# Replacements in a minibinder against archaeal ribosomal protein eL18

The starting design is a 64-residue minibinder that lays two helices against eL18, a protein of the archaeal large ribosomal subunit.

Target: MVRTIRYENPARLDVIQQLKKASKEDSAIWERVAKELSRSRRQRREVNIHKINRFTQDGDIIVVPGKVLGDGDIDHSVIVAAFQFTEGAKIKIESAGGSHKSILDIAKENPSGTNIKIIC

Starting binder: HQNYEEYLAMSLRLIEILLSGVEAYIEEEEKDIENLDEDEREFLEEYYEMRDELLEMREFYLNQ

Computed backbone of the complex, before any changes:
Amino acid sequence: MVRTIRYENPARLDVIQQLKKASKEDSAIWERVAKELSRSRRQRREVNIHKINRFTQDGDIIVVPGKVLGDGDIDHSVIVAAFQFTEGAKIKIESAGGSHKSILDIAKENPSGTNIKIIC
Amino acid sequence: HQNYEEYLAMSLRLIEILLSGVEAYIEEEEKDIENLDEDEREFLEEYYEMRDELLEMREFYLNQ
Repeated sequence: MVRTIRYENPARLDVIQQLKKASKEDSAIWERVAKELSRSRRQRREVNIHKINRFTQDGDIIVVPGKVLGDGDIDHSVIVAAFQFTEGAKIKIESAGGSHKSILDIAKENPSGTNIKIIC
Repeated sequence: HQNYEEYLAMSLRLIEILLSGVEAYIEEEEKDIENLDEDEREFLEEYYEMRDELLEMREFYLNQ
């Protein structure tokens, strides 16, 4: 039971509780994302398209806690979330049927973290 | 054109988890902010943007 004055509507509180339960169960991936985001202020976190292609399958959703570079080729659809993308990376991801998004956009769309991979 | 229902898709717990990671990075970088080069400063700006959006989402959530 969640007891806050901001959420006193019983039906609304039930919906909020269901969302919190789902997020808690799958928040392990987002806890890992948060840990990766907090790490290593001096390391480059750059991932090339080739590595994404190698470690993903069609329809995968990935989080890169850094920048995606355009080197290499990708031959399948991947939804890629990152802080930064080169223009070449954006073009290659989209051309293969995938999408480039912000990390927060993916968190809003997939708060449970189902089928998310982290690539560093 | 904010969509408030979209903000509620993320739980307060998820917002706090992500904010914790983002703020930890920022806090560490700010200790030596005067010595960051251009690339490091640009990358820190991405963190500021993410932090600011998370704080806005948290504020919206807490005011419901």

The binder's first helix runs from target Lys108 and Pro111 past Trp30 to Arg41. Its second returns across target Phe83, Leu37 and Leu104. All structures and binding outcomes here are computed, not measured. Each mutant is compared with the reference, meaning the best design so far.

## 1. F43W

Binder Phe43, in helix 2, rests against target Gly66, Phe83 and Gln84. The complex bearing F43W is predicted to be tighter than the starting one, and this mutant becomes the reference.

Tryptophan keeps those partners and adds target Arg44 and Lys67, so its larger ring probably fills the site better. Farther away, binder Tyr7 gains a hydrogen bond to the backbone of target Lys108.

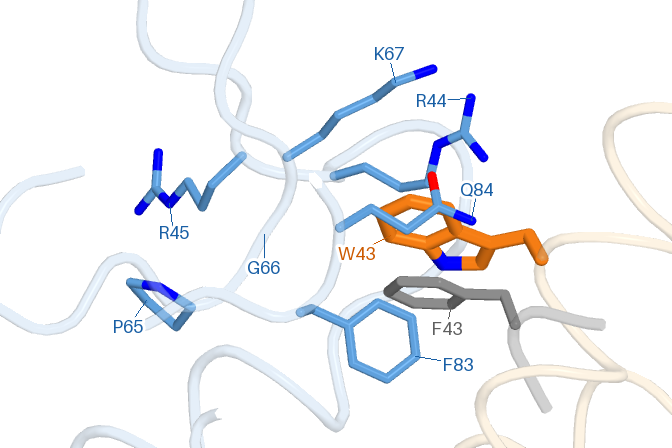
F43W, with the old side chain gray, the new one orange and target residues, including Arg44, Lys67 and Phe83, blue. Dashes in these pictures mark polar contacts in a single prediction; the discussion ignores those that don't recur across predictions.

## 2. L36D

Leu36, in the binder's loop, only grazes target Arg41. The expected effect of L36D on affinity is strongly detrimental.

Aspartate finds no lasting partner despite the nearby positive charge, and binder Tyr7 and Met10 lose contacts. The small local change does not explain so large a loss.

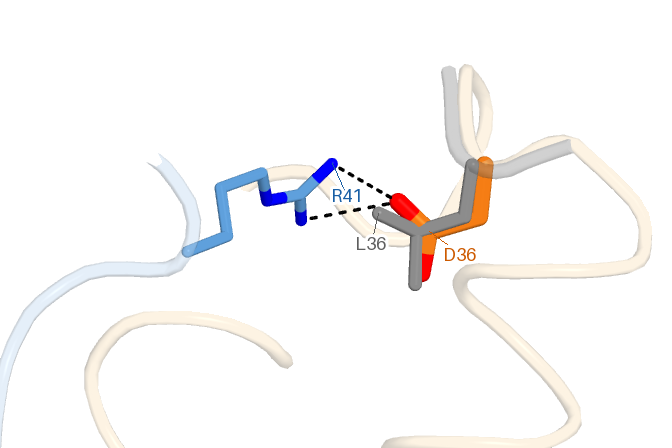
L36D beside target Arg41, with the old binder laid onto the new pose.

## 3. L54M

Next is L54M, where the binder's helix 2 leucine sits against target Leu104. It is predicted to hurt binding badly.

Methionine still meets Leu104, but binder Tyr7, Arg13 and Tyr25 each lose an interaction. Perhaps the more flexible side chain seats the helices differently.

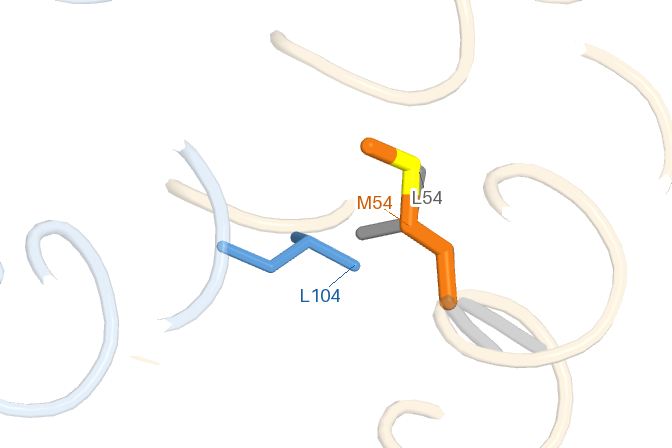
L54M at target Leu104, with the old binder overlaid on the new pose.

## 4. I17L+E53G

Binder Ile17, in helix 1, touches target Trp30 and Glu31. Binder Glu53, in helix 2, meets target Leu104 and pairs with Lys108, though it lies near the like-charged Asp105. The modelled outcome for target engagement is a loss.

Leucine keeps both partners and adds target Asp26, while glycine gives up the salt bridge. Binder Arg13 also loses target Ser27 and Glu31. Glycine may weaken the helix, but neither replacement is tested alone.

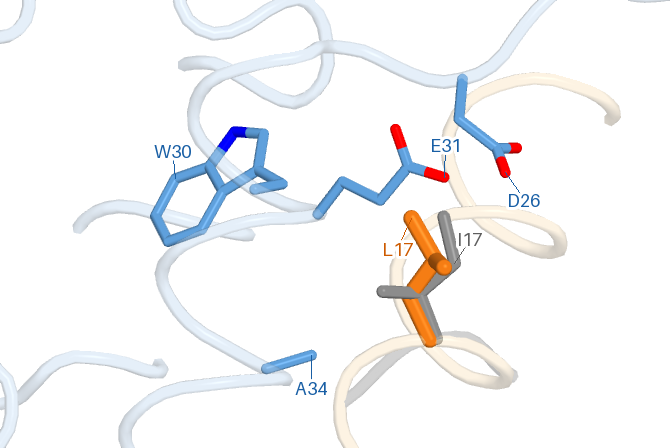
I17L in overlay, near target Asp26, Trp30 and Glu31.

## 5. Y7R

Binder Tyr7, early in helix 1, lies on target Pro111 and hydrogen-bonds to the Lys108 backbone. With Y7R, the binder is predicted to hold the target less firmly.

Arginine makes no stable contact. An aromatic ring likely suits the proline surface better than a flexible, charged chain.

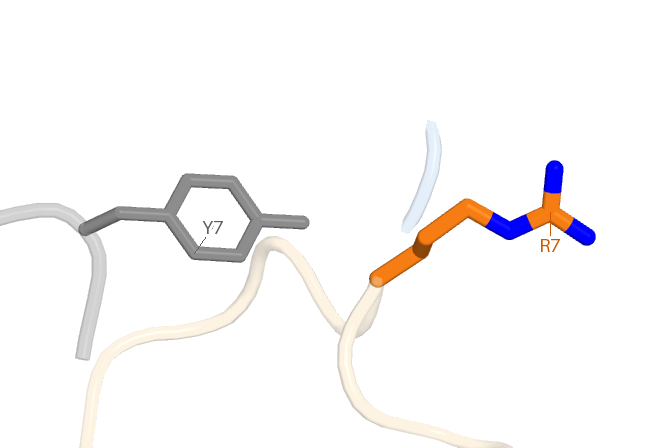
Y7R in overlay, with no target residue close enough to draw.

## 6. G21A+W43F

Binder Gly21, in helix 1, skims target Ala34, Leu37 and Ser38, while binder Trp43 spans the site between target Arg44 and Phe83. This mutant's complex is expected to be looser than the reference's.

The binder shifts. Alanine settles against Ala34 and Ser38, but phenylalanine retains only target Gly66 and Phe83. Undoing F43W probably contributes, and alanine's own effect is unknown.

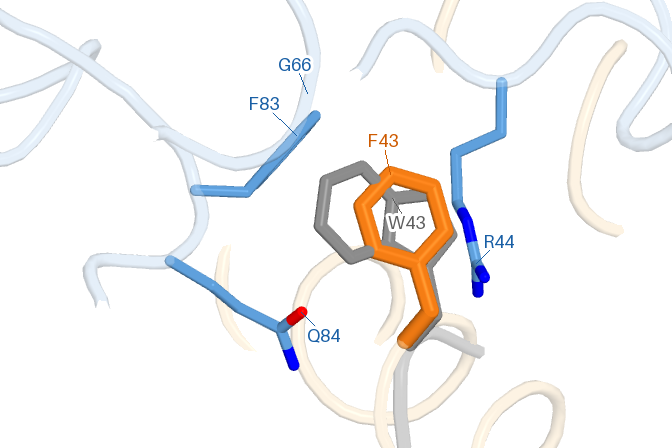
W43F in overlay, among target Arg44, Gly66, Phe83 and Gln84.

## 7. W43F+E46A

Binder Trp43 and Glu46, a helical turn apart, both touch target Phe83 and Gln84. The computed effect of W43F+E46A on affinity is severely detrimental.

Phenylalanine loses target Gly66 and Lys67, and alanine reaches only Phe83. Shrinking both neighbours plausibly leaves this patch underfilled.

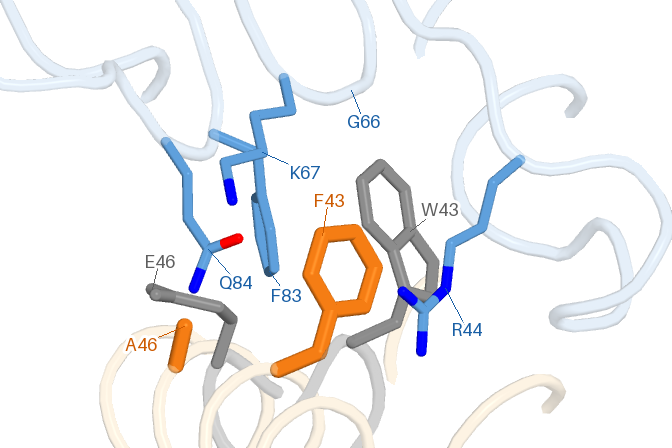
W43F+E46A with target Arg44, Gly66, Lys67, Phe83 and Gln84.

## 8. E46Y

Consider E46Y, which replaces just the binder glutamate lying against target Phe83 and Gln84. It is predicted to hurt binding greatly.

Tyrosine keeps only Phe83, and helix 1 contacts rearrange, with binder Leu18 leaving target Val33 and Ala34. The ring may fit poorly enough to disturb packing elsewhere.

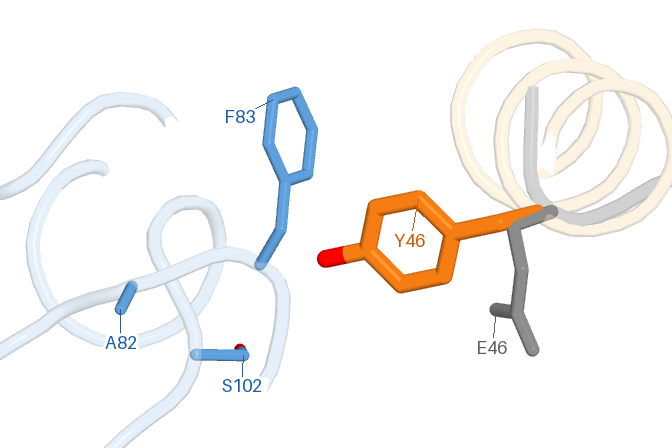
E46Y in overlay, near target Ala82, Phe83 and Ser102.

## 9. Y25Q+M50D

Binder Tyr25, in helix 1, lines target Ser38 through Arg41. Binder Met50, in helix 2, nestles among target Leu37, Phe83 and Leu104. The predicted outcome for engagement is a large loss.

The mutant cannot be placed reliably, so its contacts are unknown. Burying aspartate among hydrophobic residues is a likely cost, although Y25Q may contribute.

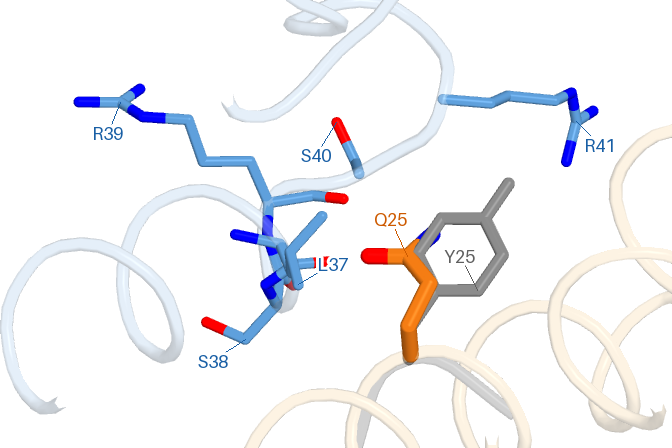
Y25Q laid onto the earlier design's pose, beside target Leu37 through Arg41.

## 10. E29I

Binder Glu29, late in helix 1, forms a salt bridge with target Arg41. With E29I, the binder is expected to hold the target far less firmly.

Isoleucine still touches Arg41 but cannot pair with its charge, and the binder moves. The cause could be the missing charge, the added branched hydrophobic bulk, or both.

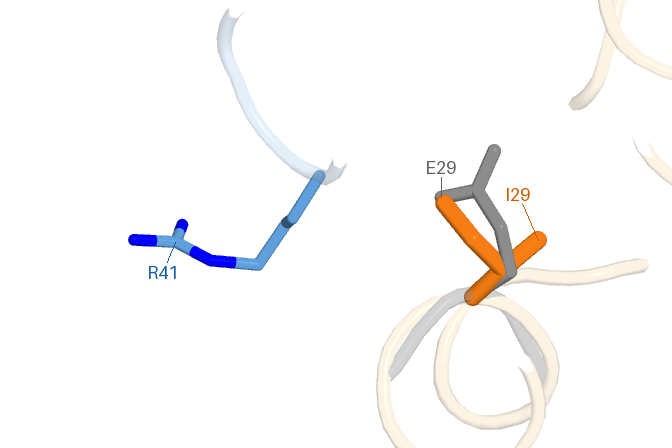
E29I in overlay, next to target Arg41.

## 11. W43Q

Binder Trp43 covers target Arg44, Gly66, Lys67, Phe83 and Gln84. The complex bearing W43Q is predicted to be much looser than the reference's.

Glutamine hydrogen-bonds to Arg44 but abandons the rest, and binder Asp39 loses its salt bridge to that arginine. A polar contact apparently cannot substitute for broad ring packing.

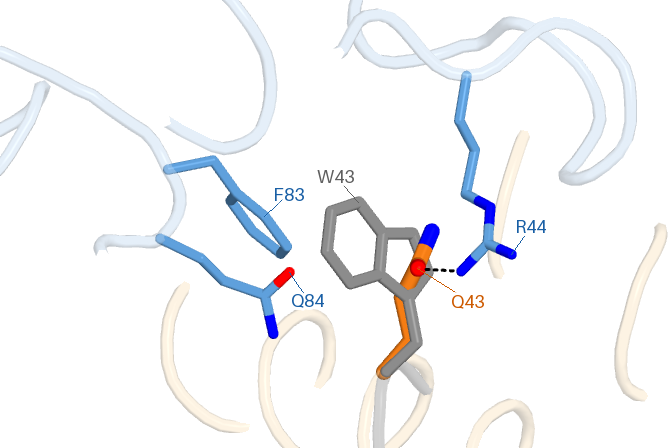
W43Q in overlay, with target Arg44, Phe83 and Gln84.

## 12. W43I+M50Y

Binder Trp43 and Met50 both contact target Phe83, with the methionine also reaching Leu37 and Leu104. The modelled effect of W43I+M50Y on affinity is highly detrimental.

No dependable binding arrangement emerges. Isoleucine may be too small for one site and tyrosine too bulky for the other, but their effects cannot be separated.

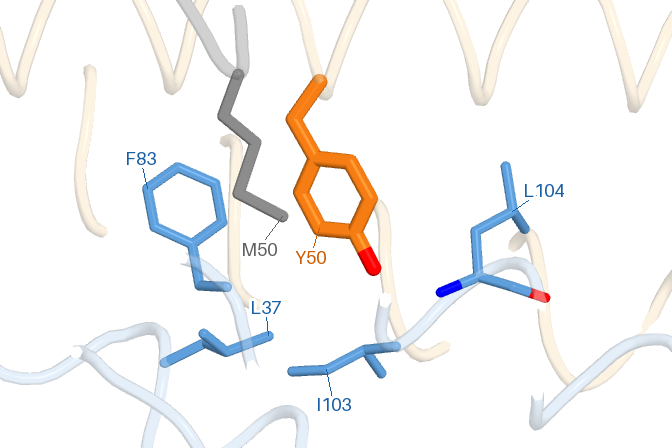
M50Y with target Leu37, Phe83, Ile103 and Leu104.

## 13. L18E

Now take L18E, in the middle of binder helix 1, where leucine presses against target Trp30, Val33 and Ala34. It is expected to hurt binding severely.

The binder's position becomes uncertain. Glutamate would probably have to shed water on this nonpolar surface with no countercharge to compensate.

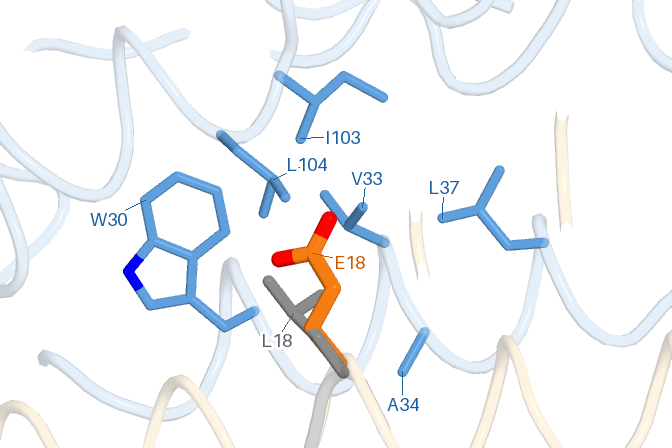
L18E laid onto the earlier design's pose, near target Trp30, Val33 and Ala34.

## 14. E6L+M50T

Binder Glu6, early in helix 1, brushes target Leu19, while binder Met50 meets target Leu37, Phe83 and Leu104. The computed outcome for engagement is a steep loss.

Leucine finds no steady partner, and threonine falls short of Leu37. Threonine's short reach and lower helix preference may be responsible, though the pairing leaves that open.

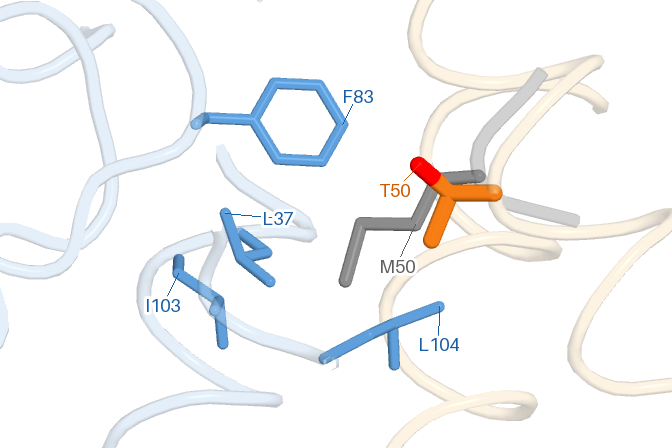
M50T with target Leu37, Phe83, Ile103 and Leu104.

## 15. D39Y

Binder Asp39, early in helix 2, makes a salt bridge with target Arg44. With D39Y, the binder's predicted hold is much weaker.

Tyrosine instead hydrogen-bonds to the target's Glu46, while binder Tyr7 and Leu18 lose contacts. The new bond seems a poor trade for the charge pair.

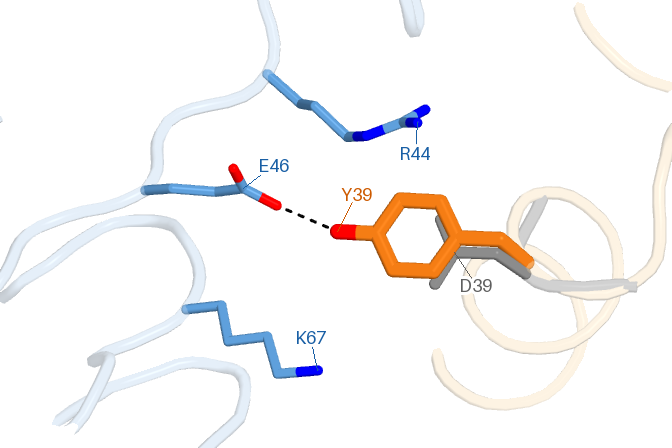
D39Y in overlay, with target Arg44, Glu46 and Lys67.

## 16. S11M

Binder Ser11, in helix 1, scarcely reaches target Pro111. The complex bearing S11M is predicted to be tighter, and this mutant becomes the reference.

Methionine lies against target Lys108 and Pro111. Its longer, nonpolar chain likely fills space that serine leaves empty.

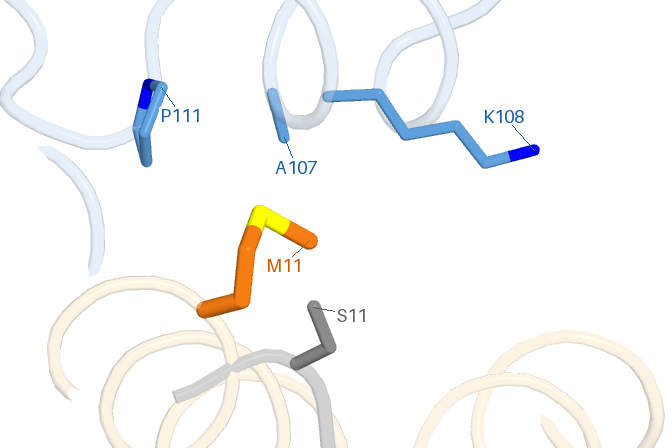
S11M with target Ala107, Lys108 and Pro111.

## 17. D32Y

Binder Asp32, near the end of helix 1, pairs with the charge of target Arg41. The expected effect of D32Y on affinity is detrimental.

Tyrosine makes only glancing contact with the arginine, so the lost salt bridge is the simplest explanation.

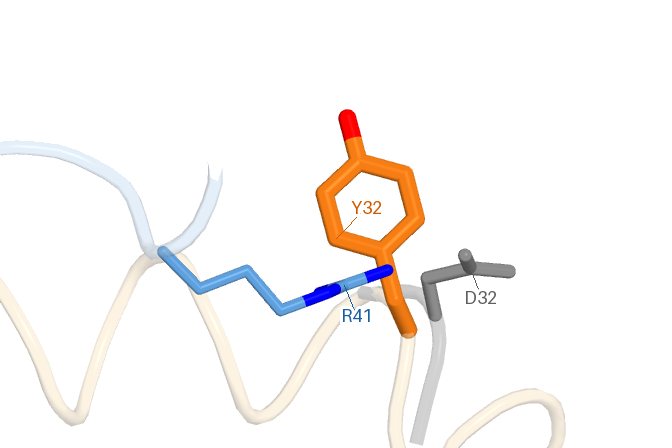
D32Y beside target Arg41.

## 18. L14I+E29S

Turn to L14I+E29S, both in helix 1. Binder Leu14 touches target Trp30, Ala107 and Pro111, and binder Glu29 pairs with target Arg41. The combination is predicted to help binding and is carried forward.

Isoleucine keeps Trp30 and Pro111, while binder Met11 picks up Ala107. Serine hardly meets Arg41, binder Tyr25 trades target Ser38 through Ser40 for Arg44, and binder Glu5 gains a salt bridge to target Arg12. Neither replacement can take sole credit. Still, the Glu29 salt bridge appears dispensable here, suggesting that E29I suffers from more than lost charge.

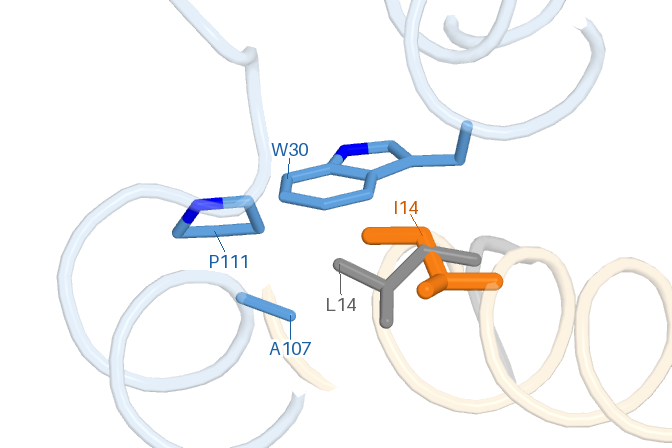
L14I with target Trp30, Ala107 and Pro111.

## The best design and what eL18 favors

The best design carries S11M+L14I+E29S+F43W and is predicted to bind far better than the start, with a confidently modelled interface.

Final binder: HQNYEEYLAMMLRIIEILLSGVEAYIEESEKDIENLDEDEREWLEEYYEMRDELLEMREFYLNQ

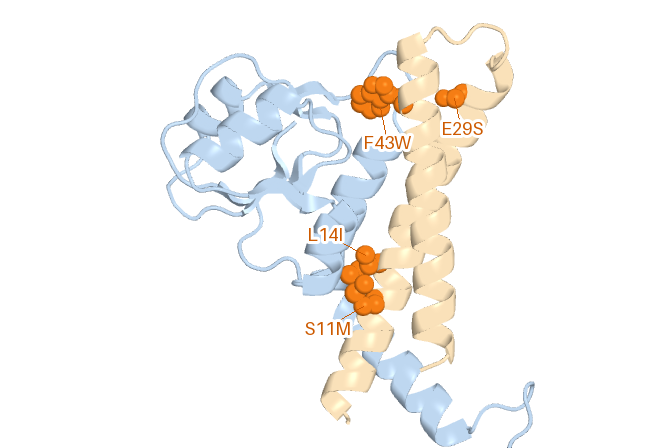
The final complex, with the target pale blue, the binder pale orange and side chains that differ from the start as orange spheres.

On binder helix 2, the predictions favor tryptophan at 43, spanning target Arg44, Lys67 and Phe83, over phenylalanine or glutamine. They also favor keeping binder Glu46, Leu54 and a long nonpolar Met50 against the patch around target Phe83 and Leu104, although position 50 is only ever changed alongside another.

On binder helix 1, they favor aromatic Tyr7 and nonpolar Met11 near target Pro111, and hydrophobic side chains at 14, 17 and 18 along the target's Trp30 helix. Binder Asp32 and Asp39 supply the preferred negative charges opposite target Arg41 and Arg44, while binder position 29 accepts serine, at least alongside L14I.

The predictions argue against putting charge on the hydrophobic face, swapping those aspartates for tyrosine, or placing isoleucine at 29. Even mild-looking changes deserve caution, since conservative L54M and peripheral L36D both carry large predicted costs.